# Antibody Fv variants against a nucleoside 2-deoxyribosyltransferase

Target, from Candidatus Pacearchaeota (possibly one domain of the enzyme): MKIQLAYKFTGENKEELQEILQKVIELLRDKGHETYAPIFDFSYEGKTKEEIYTGTLDKLDESDAMFVLIRGEEKSEGMLVELGYAIAKKKKIILAIKKGIESRTRYYAQIIIEFRDIPDMLNKLKKLEIR

Starting Fv, numbered sequentially along each chain: VH: EVQLVQSGAEVKKPGASVKVSCKASGYTLKYNFRYWVRQAPGQGLEWIGEINKNLGIKNFNEKFKSRATLTVDTSTSTAYLELSSLRSEDTAVYYCARGYGLRYWGQGTLVTVSS VL: DIQMTQSPSSLSASVGDRVTITCKASQNIDNRLAWFQQKPGKAPKGLIYSASTLQSGVPSRFSGSGSGTDFTLTISSLQPEDFATYYCQQHYETPFTFGQGTKVEIK

Backbone model:
């Protein structure tokens, strides 16, 4: 499958986020999937906000599934817009969400990975079969 | 395993500029952050700034923003710090670093500013 | 800018002692705190990041704790090679500021 990654970007430490997402991508690719994550696959230098946001939705149109990472209570406007778009386009939604977070996003996901910490999430993802 | 190898020591006069290089082996600057920190003799550590070319990010400690320039050359995996209008107070060891929480450091570059 | 205040500024201890160094942030930084060790003439070496995550290759006698504004580095049994200056740094928001440092001297 072609899987687009969605995550909170604004307000996050970008290097921490890249380190987490790289591991997720490696696991998904080891399972035979293709991945797209703007933080790696889009060149932000010299781009307008419109180009960044529009490009994300265009890539989502091309994808089969969306992998959503929720690590904290703080909401991400951009991620939620992308999720709403994915729901409307009937994409498969794989939600990785930290245990204890209340979120309506759980009700839209076909696959839910609840995790205590990032190592726990990665271990569960490694064992998971995604069709 | 990634090594950060910095350019050699420099002696400069007040008012000059210095450009310190930081080469990473086996690590691409396109996707990853490079941080710069300095330490004056007998003093503590001072964060100068960061750069990530892929994300279009450059951030500076305000103290240095008018005089510091951060660049990368992705073809050589080399990051650069240029500090202009040097003063004697800029005498320090300049470090590059990488990794979340600045886990990995270069060996340092001594810059001496004297008349 | 977020100010980081370490205490004590220096301490003397014997081999085998439990050593505690504290770091206080001027505002909530969640768990975004790193600890470094620096020996004379050497680059700093990362010990801990995210308040309590021990870096690979760092001895288990080092531990970190805290969240919010108050953080602690603990050395459970001081060794001769632990004579150094220790720095905390917040990595919550730029500029990623450091504490003033704590010099650990062995009696």
């Amino acid at each position: 499958m072609k899987i687009q990654l969605a995550y909170k970007f604004t307000g996050e430490n970008k290097e921490e986020l890249q380190e987490i997402l790289q591991k997720v991508i490696e696991l998904l690719r080891d399972k035979g999937h293709e991945t797209y994550a703007p933080i790696f696959d889009f060149s932000y230098e010299g781009k307008t906000k419109e180009e960044i946001y529009t490009g994300t939705l265009d890539k989502l149109d091309e994808s089969d599934a969306m992998f959503v990472l929720i690590r904290g209570e703080e909401k991400s406007e951009g991620m939620l817009v992308e999720l709403g778009y994915a729901i409307a386009k009937k994409k498969k939604i794989i939600l990785a969400i930290k245990k204890g977070i209340e979120s309506r996003t759980r009700y839209y996901a076909q696959i839910i990975i609840e995790f205590r910490d990032i190592p726990d999430m990665l271990n569960k993802l490694k064992k998971l079969e995604i069709r | 395993e990634v090594q950060l190898v910095q350019s050699g020591a420099e002696v400069k006069k007040p008012g000059a500029s210095v450009k310190v290089s930081c080469k990473a082996s086996g690590y691409t600057l396109k996707y990853n952050f490079r941080y710069w920190v300095r330490q004056a003799p007998g003093q503590g550590l001072e964060w100068i700034g960061e750069i990530n070319k892929n994300l279009g990010i450059k951030n500076f400690n305000e103290k240095f923003k008018s005089r510091a320039t951060l660049t990368v050359d992705t073809s050589t995996s080399t990051a650069y710090l240029e500090l202009s209008s040097l003063r004697s107070e800029d005498t320090a060891v300049y470090y590059c670093a990488r990794g979340y929480g600045l886990r990995y450091w270069g060996q340092g570059t001594l810059v001496t500013v004297s008349s | 800018d977020i100010q980081m205040t370490q205490s004590p500024s220096s301490l003397s201890a014997s081999v085998g002692d439990r050593v505690t160094i504290t770091c206080k942030a001027s505002q909530n930084i969640d768990n975004r705190l790193a600890w470094f060790q620096q020996k004379p003439g050497k680059a700093p070496k990362g010990l801990i990041y995210s308040a309590s995550t021990l870096q690979s290759g760092v001895p288990s006698r080092f531990s970190g704790s805290g969240s919010g504004t108050d953080f602690t580095l603990t050395i459970s049994s001081l060794q001769p090679e632990d004579f150094a200056t220790y720095y905390c740094q917040q990595h919550y928001e730029t500029p990623f500021t450091f504490g003033q440092g704590t010099k650990v001297e062995i009696k």

The site centered on an acidic target helix bearing E15, E16 and E19, flanked by N13 and a largely nonpolar patch of F9, I39, F40 and Y44. Heavy-chain loops made most of the starting contacts, and light-chain R32 added a salt bridge to E16. All structures were predicted, and the binding outcomes were computed from them rather than measured.

## Heavy-chain G99D and R103L

In CDR-H3, the G99 backbone hydrogen-bonded to target E15, and R103 formed a salt bridge with E19. Replacing both made predicted binding much weaker than for the starting design. No reliable pose emerged, plausibly because adding an acid and removing a base suited the acidic helix poorly.

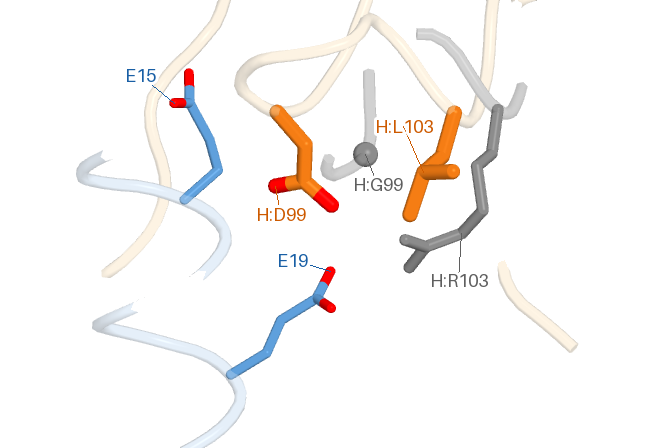
Heavy-chain G99D and R103L with target E15 and E19, showing old side chains in gray, new ones in orange and target residues in blue. The close-ups each come from a single predicted structure, whose polar contacts are dashed; a bond that most other predictions lack is treated as absent in the text.

## Heavy-chain K53N and Y100R

K53 in CDR-H2 paired with target E45, while Y100 in CDR-H3 packed against N13 and E16 and hydrogen-bonded to E15, E16 and E19. The variant was far less likely to bind, by the model. Its placement was uncertain, and either the lost salt bridge or the lost ring could have been responsible.

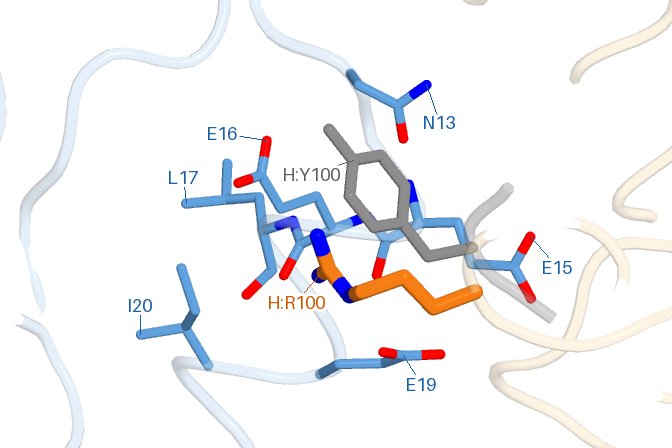
Heavy-chain Y100R, overlaid on the earlier pose, with target N13, E15, E16 and E19.

## Heavy-chain N32Q and light-chain H91N

N32 in CDR-H1 grazed target Q18, and H91 in CDR-L3 grazed N13. Together, the mutations were computed to be favorable, and this variant became the current lead. Q32 had no persistent contact, but the N91 backbone hydrogen-bonded to N13. Heavy-chain K53 gained packing against E45, while Y100 lost a hydrogen bond to E16. The new N13 bond may have helped, although neither mutation was tested alone.

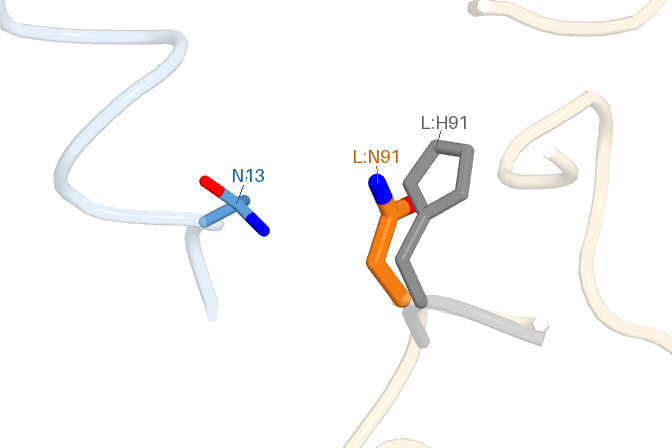
Light-chain H91N with target N13.

## Heavy-chain L55E

L55 in CDR-H2 rested against target F9, I39 and Y44. Glutamate was predicted to weaken binding sharply. The model could not place the variant reliably, probably because burying a carboxylate among nonpolar groups is costly.

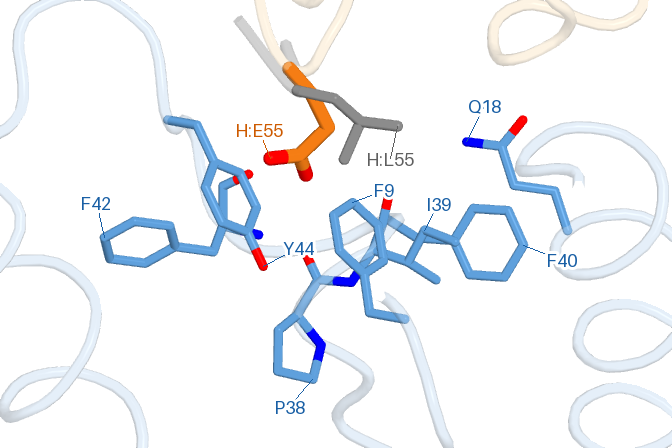
Heavy-chain L55E, overlaid on the earlier pose, with target F9, I39, F40 and Y44.

## Heavy-chain G56P and R98N

G56 in CDR-H2 and R98 at the base of CDR-H3 made only glancing contact with target Y44 and E15, respectively. Predicted binding was much weaker for the pair. No dependable pose resulted; proline may have distorted its loop, or the positive charge may have been needed near the helix.

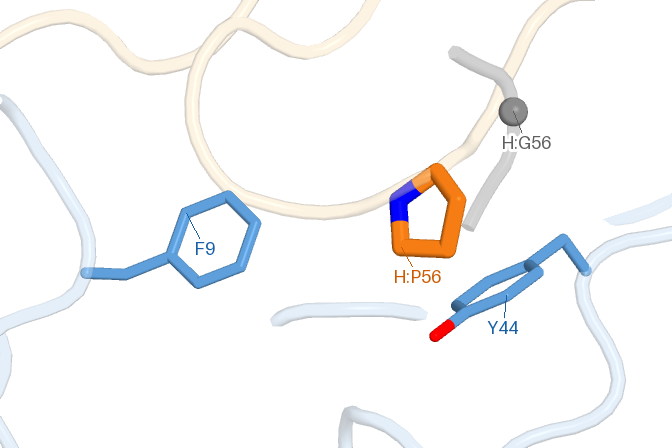
Heavy-chain G56P with target F9 and Y44.

## Heavy-chain I57V and light-chain F96Y

I57 in CDR-H2 brushed target K14, and F96 in CDR-L3 brushed N13. These conservative mutations were computed to be unfavorable. V57 made no lasting contact and Y96 remained marginal, so the contacts offered little explanation.

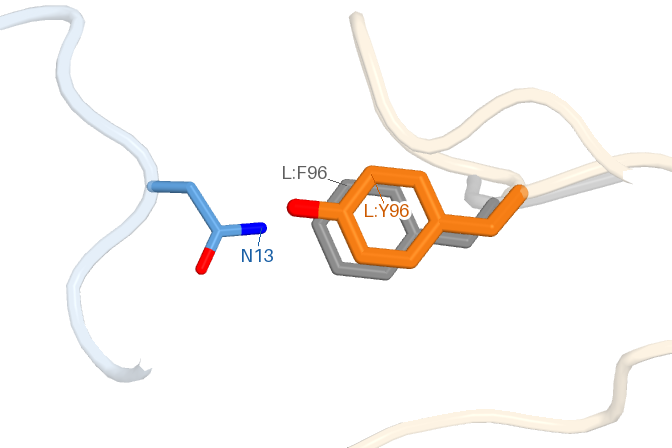
Light-chain F96Y with target N13.

## Heavy-chain Y100V

In the current lead, Y100 packed against target N13 and E16, and its backbone hydrogen-bonded to E19. With valine, predicted binding was weaker. V100 lay against E15, E16 and E19 but not N13. Heavy-chain N54 gained a hydrogen bond to the I39 backbone, whereas light-chain R32 lost its E16 salt bridge and N91 its N13 bond. Tyrosine may therefore have helped seat the neighboring light chain.

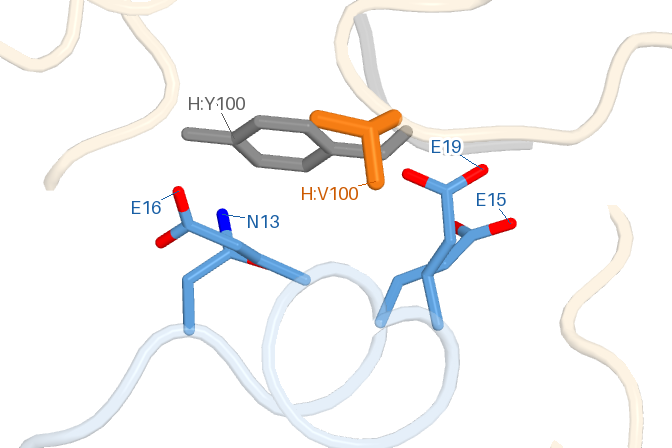
Heavy-chain Y100V with target N13, E15, E16 and E19.

## Heavy-chain I57D and Y100W

This variant combined an acid at I57, on the fringe of target K14, with a larger ring at Y100, against N13 and E16. By the model, it was far less likely to bind. No trustworthy pose was obtained, leaving the effects of charge and bulk unresolved.

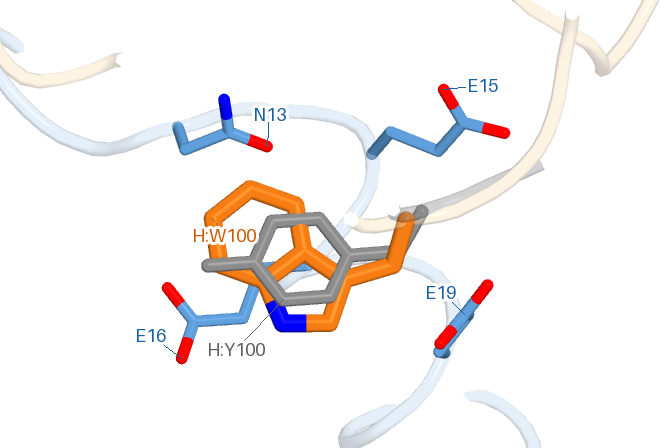
Heavy-chain Y100W with target N13, E15, E16 and E19.

## Heavy-chain Y100L

Leucine replaced the tyrosine that packed against target N13 and E16. The mutation was predicted to weaken binding greatly. L100 contacted E16 and E19, and its backbone hydrogen-bonded to E15. Heavy-chain N54 again gained the I39 bond, but R103 lost its E19 salt bridge and light-chain N91 its N13 bond. As with valine, an aliphatic group seemed unable to support the surrounding polar contacts.

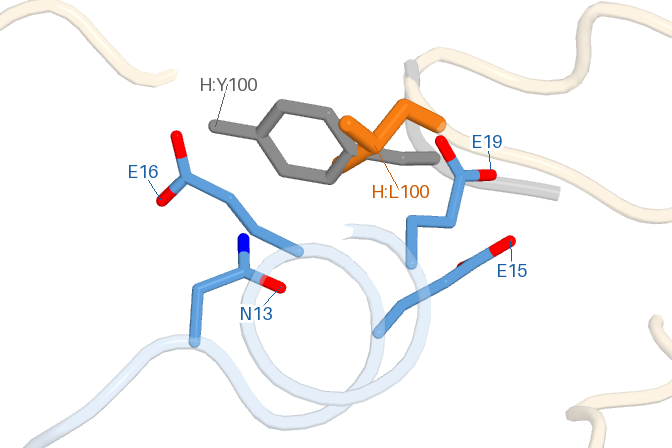
Heavy-chain Y100L with target N13, E15, E16 and E19.

## Heavy-chain Y31G

Y31 in CDR-H1 packed against target F40. Predicted binding was stronger with glycine, and the mutation joined the current lead. The G31 backbone hydrogen-bonded to Q18, and heavy-chain L29 now packed against Q22, I25 and F40. Removing the ring apparently let the loop settle differently, outweighing the loss of the heavy-chain Y35 and G99 hydrogen bonds to E15 and of Y100 packing against N13.

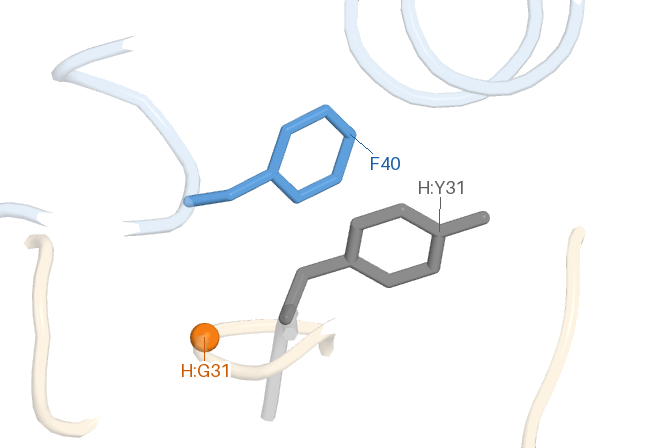
Heavy-chain Y31G with target F40, the earlier binder overlaid on the new pose.

## Light-chain T53N and Y92D

T53 in CDR-L2 had no consistent target contact, and Y92 in CDR-L3 only skimmed N13. The pair was predicted to strengthen binding and was carried forward. N53 stayed clear of the target, while the backbones of both D92 and N91 hydrogen-bonded to N13. Heavy-chain Y35 gained packing against E15, and L29 lost I25. A better CDR-L3 fit was a plausible cause, though the two mutations were not separated.

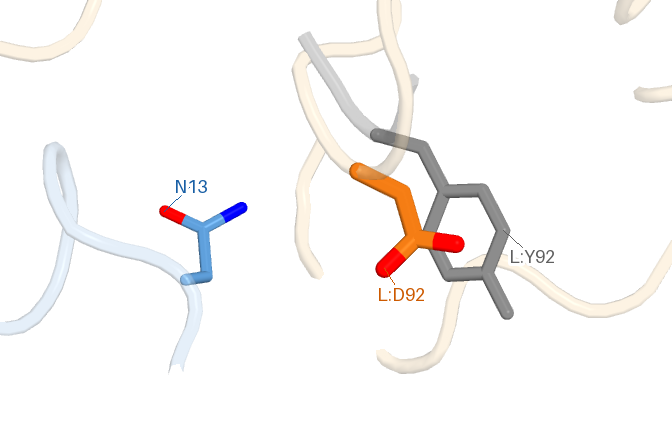
Light-chain Y92D with target N13.

## Light-chain D92P

D92 held target N13 through a backbone hydrogen bond. Proline was computed to be strongly unfavorable. P92 made only slight contact with N13, and light-chain R32 stopped packing there, although heavy-chain L29 regained I25. Proline lacks an amide hydrogen and restricts the backbone, either of which could have broken the bond.

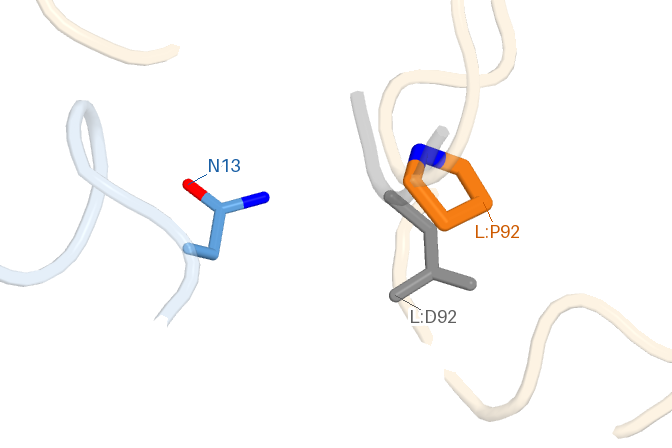
Light-chain D92P with target N13.

## Heavy-chain F33I

F33 in CDR-H1 lay across target K14, E15 and Q18. Isoleucine made binding much less likely, by the model. The pose became uncertain, suggesting that a branched side chain could not replace a flat ring against the aliphatic stems of these polar residues.

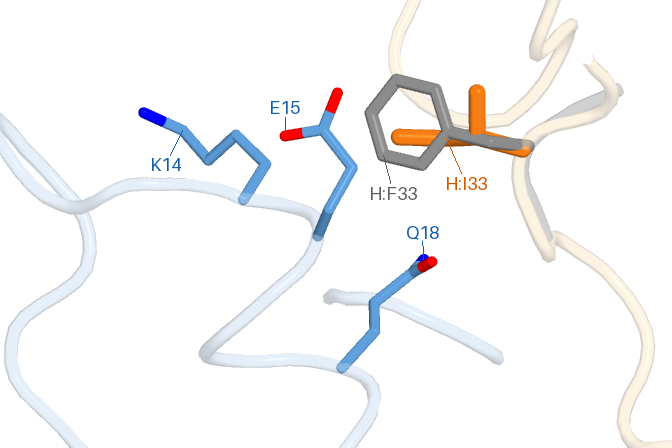
Heavy-chain F33I with target K14, E15 and Q18.

## Heavy-chain E50L and L55Y

In CDR-H2, E50 sat near the like-charged target E15, and L55 packed against F9, I39 and Y44. Predicted binding was weaker for the double mutant. The Fv adopted a different pose, with L50 making no stable contact and Y55 packing against target T54, L57, D58 and Y85 and hydrogen-bonding to D58. Tyrosine may have fit the original patch poorly, obscuring any benefit from removing the repulsion.

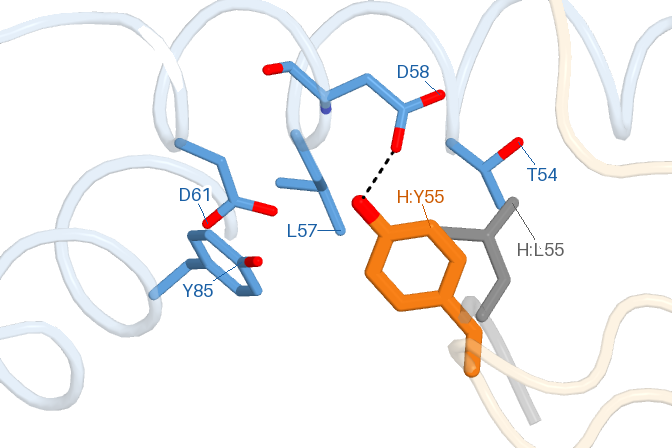
Heavy-chain L55Y with target T54, L57, D58 and Y85, the earlier binder overlaid on the new pose.

## Heavy-chain L29F and light-chain F96Y

L29 in CDR-H1 packed against target Q22 and F40, and F96 now packed against E15. The combination was predicted to weaken binding. F29 additionally reached I25 and E26, Y96 hydrogen-bonded to E15, and heavy-chain Q32 hydrogen-bonded to Q22, while light-chain R32 lost its N13 packing. These mostly added contacts did not explain the result.

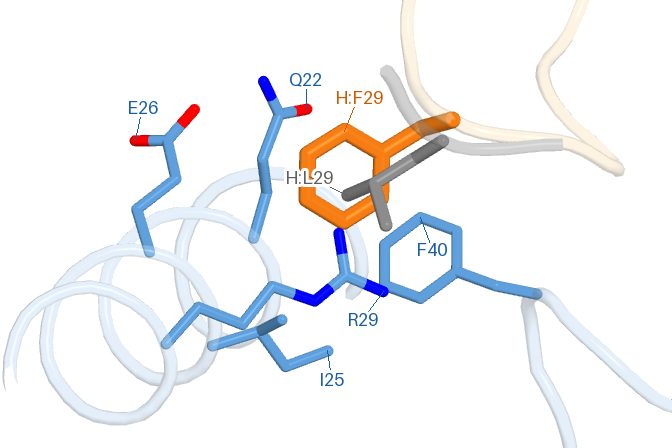
Heavy-chain L29F with target Q22, I25, E26 and F40.

## Final design

The best design carried heavy-chain Y31G and N32Q and light-chain T53N, H91N and Y92D. Its interface was modelled with confidence, and its predicted binding was much stronger than at the start.

Final sequence: VH: EVQLVQSGAEVKKPGASVKVSCKASGYTLKGQFRYWVRQAPGQGLEWIGEINKNLGIKNFNEKFKSRATLTVDTSTSTAYLELSSLRSEDTAVYYCARGYGLRYWGQGTLVTVSS VL: DIQMTQSPSSLSASVGDRVTITCKASQNIDNRLAWFQQKPGKAPKGLIYSASNLQSGVPSRFSGSGSGTDFTLTISSLQPEDFATYYCQQNDETPFTFGQGTKVEIK

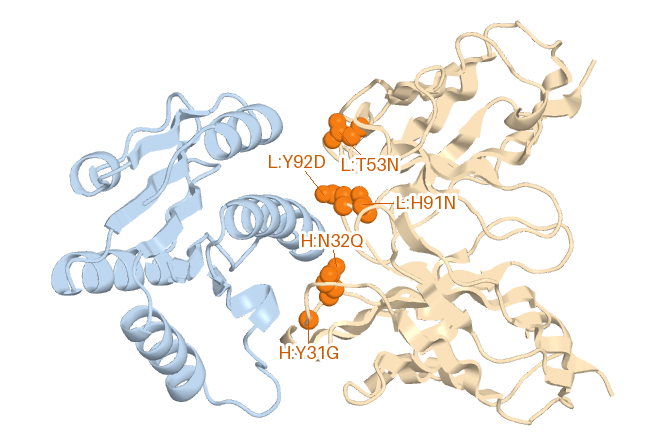
The final complex, with the target in pale blue, the binder in pale orange and side chains that differ from the start as orange spheres.

## What the predictions favored

On the heavy chain, the predictions favored aromatic F33 and Y100 against the target's acidic helix, and nonpolar L55 against F9, I39 and Y44. Glycine was preferred to tyrosine at position 31, with L29 and Q32 covering target F40. The best design also kept heavy-chain N54 hydrogen-bonded to the target backbone, and salt bridges from heavy-chain K53 to E45 and light-chain R32 to E16. Light-chain positions 91 and 92 held small polar residues whose backbones bonded to target N13.

The model disfavored an acid at heavy-chain 55, the aliphatic replacements tried at heavy-chain 33 and 100, and proline at light-chain 92. Variants that removed heavy-chain K53, R98 or R103, or introduced light-chain F96Y, also had weaker predicted binding, but each carried a second mutation, so these were less certain warnings.